The target is omega-amidase from Pleocyemata.

Target sequence: MASKLRLALIQMSVGDNKAKNIARAVQLIREAAGGGAQLVALPECFNSPYGTNYFHQYAETIPGESTEALSTVAKKFGLYIVGGSIPERDEDKVYNTCTVWGPQGDMIAKYRKYSLHRATIPNSSHTTLTEYLHSSIYVAVVRS

Starting binder: SDNILFLYVDDKGKKKVRVQYTNKKGKIRRKTKTIKSIPKVDFDFLKDPEKTLEDLGFDLDDD

The predicted pose of the binder on its target:
């Protein structure tokens, strides 16, 4: 009996060029899909360097450049994507925001972990990827 | 560097992890191990690829 589902976890270097970071993430997701993954997870701050000096510079609205790329690649390959996180701008505030995408390119979940607008480095041991994936999709597929 | 960790259950019911990585010569390589349980995955798990690979028992330096 062939493997029913494969989860892929992306580990990637993040540089100072947001467009290149996004393109690299998309390419790694493509490779994960080619390896048979149906659920792919990206790391925290996959589009930007981590640090108080970068968050306002790299922040974007949702929808925006990074999330539109995740939507497109999720639809193209029929994947569930846990989009790690990005700095999200909402008016004058910046949040560390995770989005989850379904295989039709729809955003099926959005979670703001904390605000980054005060240049405070958030606690990195907060919400686990297990909590993002404890939705019925990952637990049902990986644990069964 | 950039890695893809595949976590899955094979057709014999064995839980597997496979790492896809680029070696020092620029070649894409793959190593696979059987594991007893699928690990808890969080952002810390994904931030430190060397420790993550060490904890899973991979040594990517020997190819």
């Amino acid at each position: 009996m062939a493997s029913k589902l494969r989860l892929a976890l992306i580990q990637m270097s993040v540089g100072d060029n947001k467009a290149k970071n996004i393109a690299r993430a998309v390419q790694l997701i493509r490779e994960a899909a080619g390896g048979g993954a149906q659920l792919v997870a990206l790391p925290e701050c996959f589009n930007s360097p981590y640090g108080t000096n970068y968050f306002h510079q790299y922040a974007e609205t949702i929808p925006g450049e990074s999330t539109e790329a995740l939507s497109t690649v999720a639809k193209k390959f029929g994947l569930y994507i846990v989009g790690g996180s990005i700095p999200e701008r909402d008016e004058d505030k910046v949040y560390n925001t995770c989005t989850v995408w379904g295989p039709q390119g729809d955003m099926i979940a959005k979670y703001r972990k904390y605000s980054l607008h005060r240049a405070t480095i958030p606690n990195s041991s907060h919400t686990t990827l297990t909590e993002y994936l404890h939705s019925s999709i990952y637990v049902a597929v990986v644990r069964s | 560097s950039d890695n893809i960790l595949f976590l899955y259950v094979d057709d014999k019911g064995k839980k597997k992890v496979r790492v896809q990585y680029t070696n020092k010569k620029g070649k894409i390589r793959r190593k696979t191990k059987t594991i007893k349980s699928i690990p808890k995955v969080d952002f810390d798990f994904l931030k430190d690829p060397e420790k993550t690979l060490e904890d899973l028992g991979f040594d990517l330096d020997d190819d």

All structures here are computed, and every binding outcome is a prediction drawn from them rather than a measurement.

## Candidate 1: L5N and L46W

The binder's L5 pairs backbones with target L9 and rests against target Q11, while its helical L46 contacts target L9 and P43. Together, these replacements are predicted to weaken binding greatly. No reliable pose emerges. Polar asparagine or bulky tryptophan may fit poorly beside target L9, but their effects cannot be separated. The starting design remains the incumbent.

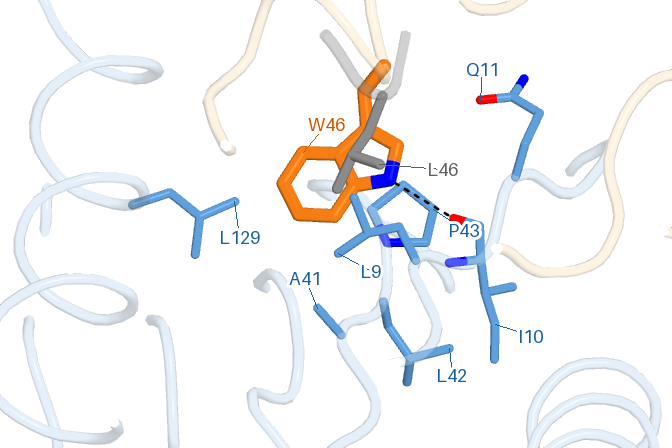
L46W near target L9 and P43, with the old side chain gray, the new one orange and target residues blue. Dashes in these pictures mark polar contacts in a single prediction; the description keeps to bonds found in a majority of the models.

## Candidate 2: L5M

Binder L5, lying against target Q11 from the first strand, becomes methionine. Predicted affinity is about the same, so the incumbent stays. M5 keeps the backbone pairing and leans toward target L9, suggesting that another flexible hydrophobic side chain serves equally well.

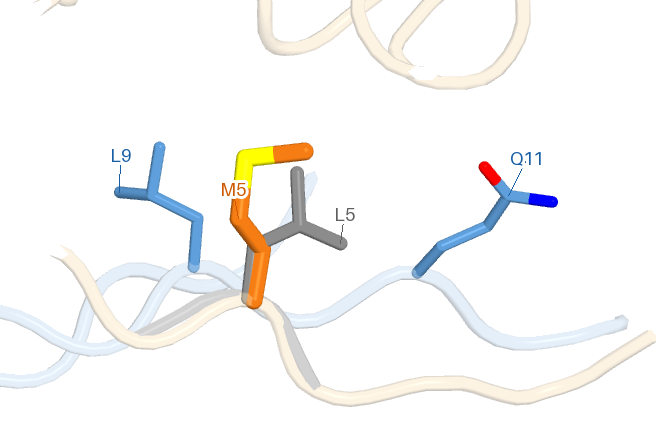
L5M beside target L9 and Q11.

## Candidate 3: I4V and F43L

Binder I4 nestles among target I10, L28, E31 and A32, and binder F43 meets target E44, G84, K113 and Y132. The pair is predicted to weaken binding and is dropped. V4 reaches only target A32, while L43 moves to target H126 and L129. Valine may be too short to cover the helix face, though neither replacement is tested alone.

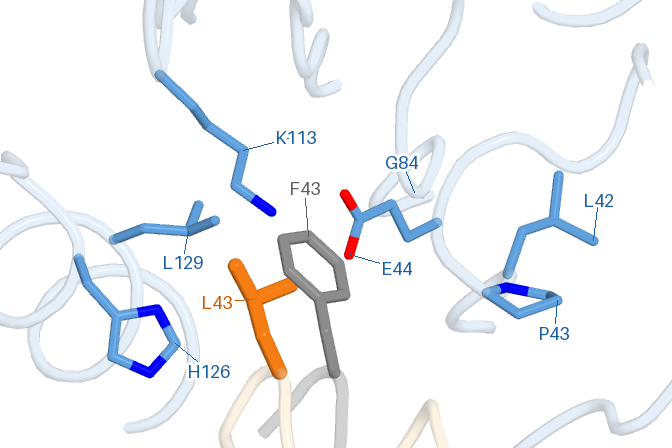
F43L among target E44, G84, K113, H126 and L129.

## Candidate 4: L5M and V9F

Binder L5 adjoins target L9 and Q11, whereas binder V9 only grazes target S3, K4 and L5. Predicted binding is essentially unchanged, and the incumbent holds. M5 again contacts target L9, and F9 settles against target L5. Extra hydrophobic contact at this end of the strand seems to add little.

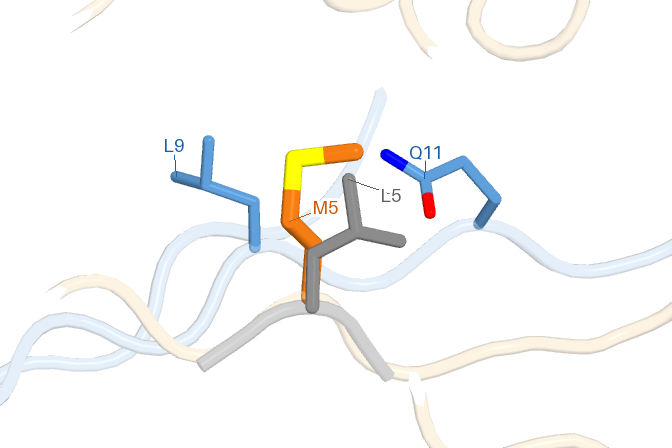
L5M with target L9 and Q11.

## Candidate 5: N3L and I4Y

Binder N3 hydrogen-bonds to both the backbone and side chain of target Q11, and binder I4 lies against the target helix at L28, E31 and A32. Predicted affinity is far lower, and the pair is discarded. The model cannot place this binder confidently. Leucine has no side-chain hydrogen bonding and tyrosine may crowd the helix, so either could be responsible.

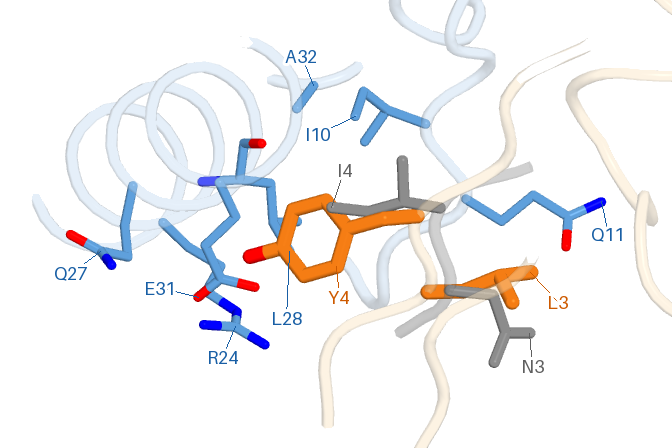
N3L and I4Y laid onto the incumbent's pose near target Q11, L28, E31 and A32.

## Candidate 6: D2T and K40T

Binder D2 forms a salt bridge with target R24, hydrogen-bonds to the S13 backbone and touches M12 and L28. Binder K40 rests on target T128. A large drop in predicted affinity leaves the incumbent in place. T2 retains only target M12, and T40 has no lasting partner. Losing the carboxylate that complements target R24 is a plausible cause, although K40T may contribute.

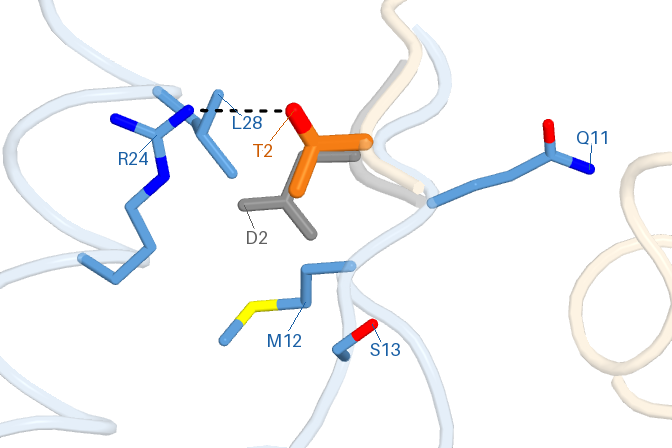
D2T near target M12, S13, R24 and L28.

## Candidate 7: Q20H

Q20, on the binder's second strand, hydrogen-bonds to target E31. Histidine makes no appreciable difference to predicted binding and is not adopted. H20 has no persistent target contact, so that hydrogen bond appears dispensable.

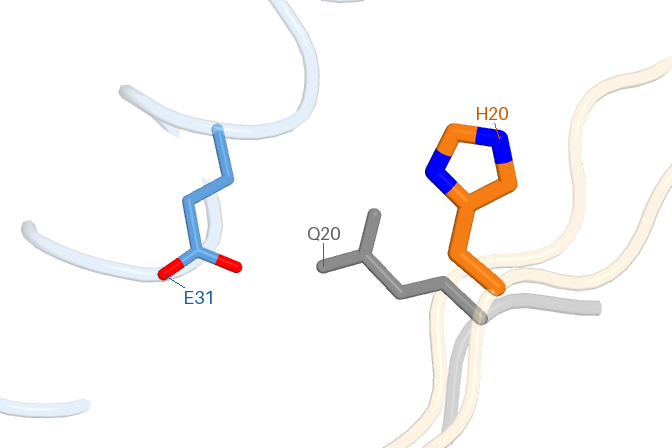
Q20H opposite target E31.

## Candidate 8: Y8E

The binder's Y8 lies against target R6. With glutamate, predicted affinity holds level and the incumbent stays. E8 only brushes target L5 and R6, forming no salt bridge despite its charge. Binder V9 gains backbone pairing with target L5, perhaps offsetting contacts lost elsewhere.

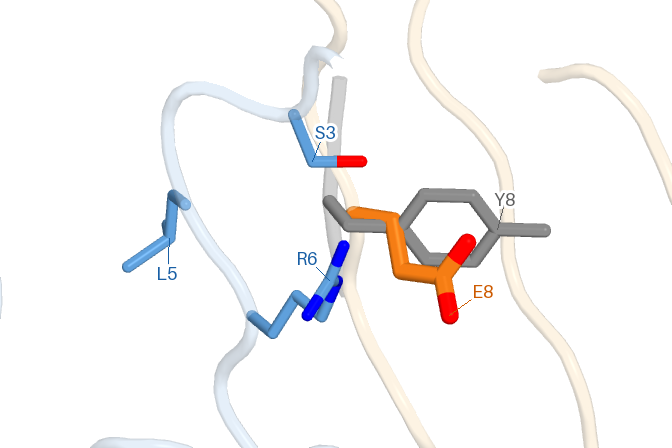
Y8E beside target L5 and R6.

## Candidate 9: F6D and Y8W

Binder F6 covers target A8, A32, G35 and A37, and binder Y8 contacts target R6. These replacements are predicted to weaken binding, so neither is kept. The pose shifts: D6 forms a salt bridge with target R6, W8 meets target K4, and binder D2 loses contact with target M12, S13 and R24. A charged group probably suits the alanine-rich patch poorly, though tryptophan may also encourage the shift.

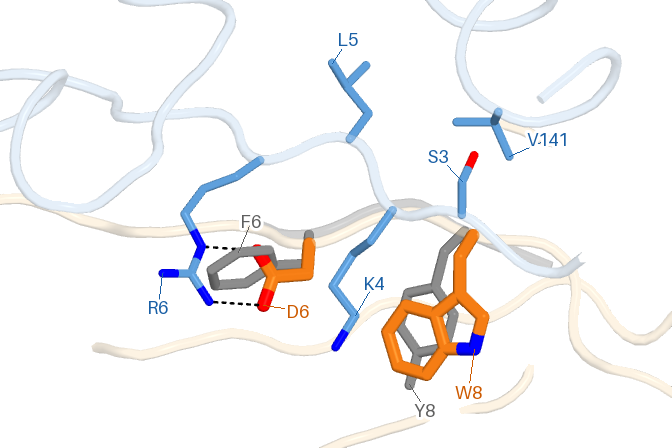
F6D and Y8W near target K4, L5 and R6, with the old binder laid onto the new pose.

## Candidate 10: V9Q and D10A

Binder V9 skims target S3, K4 and L5, and binder D10 skims target S3. Predicted affinity falls sharply, and the incumbent stands. No dependable pose is found. Such faint original contacts do not explain the result, and the binder's own fold may be affected.

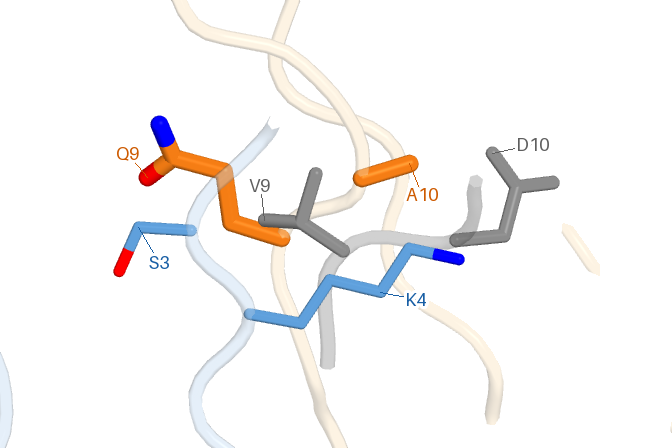
V9Q and D10A near target S3 and K4.

## Candidate 11: L46M

L46, in the binder's first helix, contacts target L9 and P43. Methionine is predicted to strengthen binding, and this candidate becomes the incumbent. M46 keeps both partners and adds target A41 and L42. Its longer, unbranched side chain probably reaches farther into this hydrophobic recess, which the rigid tryptophan of candidate 1 may have been unable to enter.

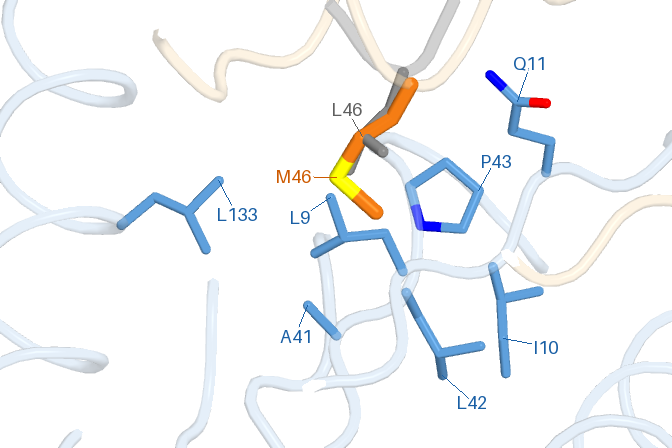
L46M among target L9, A41, L42 and P43.

## Candidate 12: S1Y and V41Y

The binder's S1 lightly touches target Q11 and S13, while its V41 now sits against target L9. Predicted affinity is lower than the incumbent's, and both replacements are dropped. Y1 remains marginal, and Y41 keeps target L9 while adding T130. These contacts offer no clear reason for the decline.

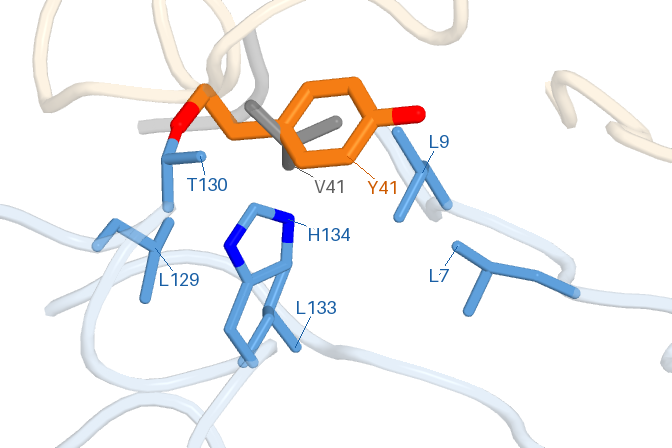
V41Y near target L9 and T130.

## Candidate 13: F43A

In the incumbent, binder F43 contacts target P43, E44, G84 and L129. Trimming it to alanine leaves predicted binding about where it was, and the incumbent is retained. A43 merely grazes target E44, H126 and E131. The ring evidently contributes little, which makes I4V the likelier cause of the decline in candidate 3.

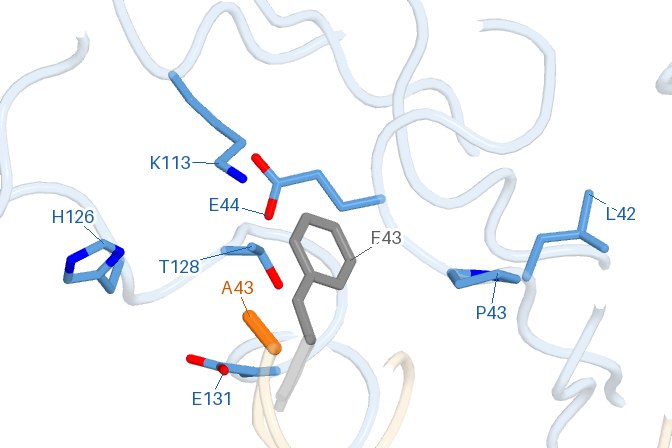
F43A near target P43, E44, H126 and E131.

## Candidate 14: L5Q and F45L

Binder L5 pairs with target L9 and touches Q11. Binder F45 lies on target L9, with its backbone hydrogen-bonded to Q11. The combination is predicted to weaken binding and is set aside. In a shifted pose, Q5 keeps only the backbone pairing and L45 has no stable contact. Both replacements plausibly thin the hydrophobic cover around target L9 and Q11.

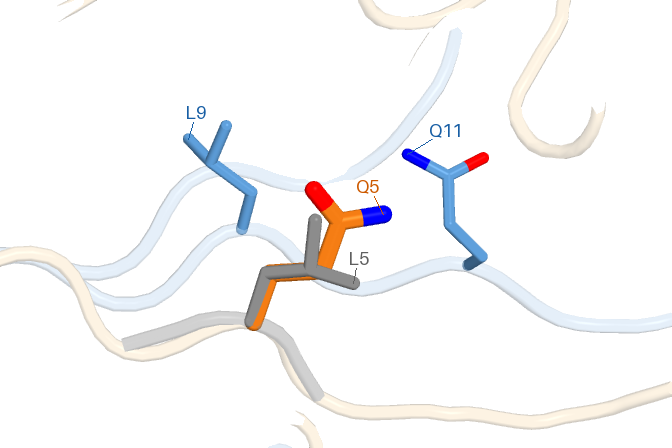
L5Q beside target L9 and Q11.

## Candidate 15: P39K and K47A

P39, in a binder loop, has no consistent target contact, and binder K47 now only brushes target E44 and Y50. Predicted affinity is higher, and this becomes the incumbent, carrying L46M forward. K39 just reaches target R143, and A47 just reaches target H126. The pose shifts, bringing binder L5 and D42 against target L9 and giving binder D2 another hydrogen bond to target S13. The benefit probably comes from this reseating, and cannot be assigned to either replacement.

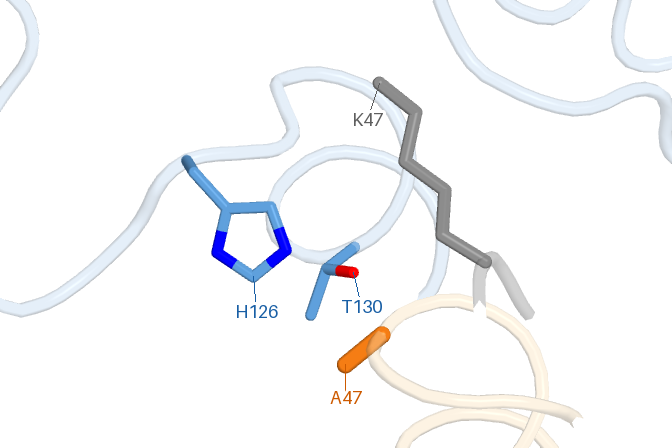
K47A near target H126 and T130, with the old binder laid onto the new pose.

## Candidate 16: I4P

Binder I4 sits against target L28, E31 and A32. Proline is predicted to weaken binding severely, so the incumbent remains. The model finds no convincing pose. Proline lacks a backbone NH and restricts the chain's shape, which likely distorts the pairing strand while also giving up contact with the helix.

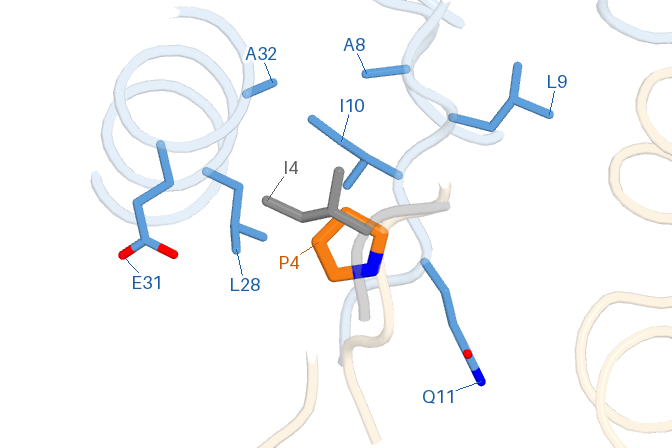
I4P laid onto the incumbent's pose near target I10, L28, E31 and A32.

## What the predictions favor

The best design is candidate 15, combining P39K, L46M and K47A. Its modelled interface is confident, and its predicted affinity is far higher than the starting design's.

Final binder: SDNILFLYVDDKGKKKVRVQYTNKKGKIRRKTKTIKSIKKVDFDFMADPEKTLEDLGFDLDDD

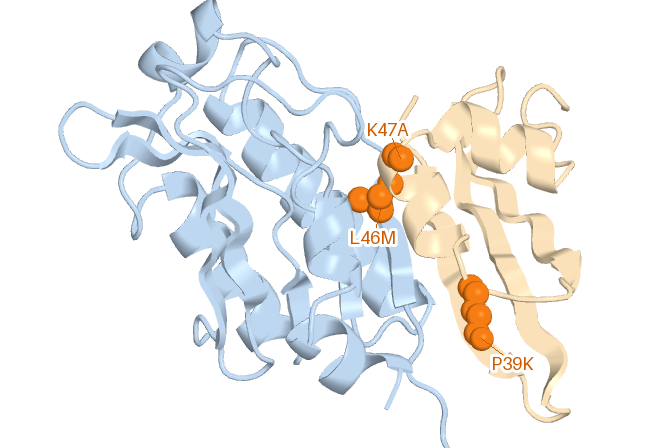
The final complex, with the target pale blue, the binder pale orange and side chains that differ from the start as orange spheres.

The predictions favor a binder strand whose N3, L5 and L7 pair backbones with target Q11, L9 and L7. On one face, isoleucine at binder position 4 meets target L28, E31 and A32, and phenylalanine at 6 covers the small residues around target A8 and A37. On the other, position 5 accepts leucine or methionine. Aspartate at binder position 2 complements target R24, and asparagine at 3 hydrogen-bonds to target Q11.

The binder's helix completes the cover over target L9. Flexible, hydrophobic methionine at 46 is the only individually demonstrated gain in predicted affinity, and it ends up touching target L9, P43, L129 and L133. Beside it, binder F45 spans target L9 and Q11, and binder D42 forms a salt bridge with target R143. K39 and A47 are favored as a pair, while binder positions 8, 20 and 43 tolerate the single replacements tried.

The predictions argue against proline at binder position 4. Less certainly, because these replacements came in pairs, they discourage smaller or much bulkier residues at 4, polar ones at 5, charge at 6, tryptophan at 46, and removing the acid at 2 or the aromatic ring at 45.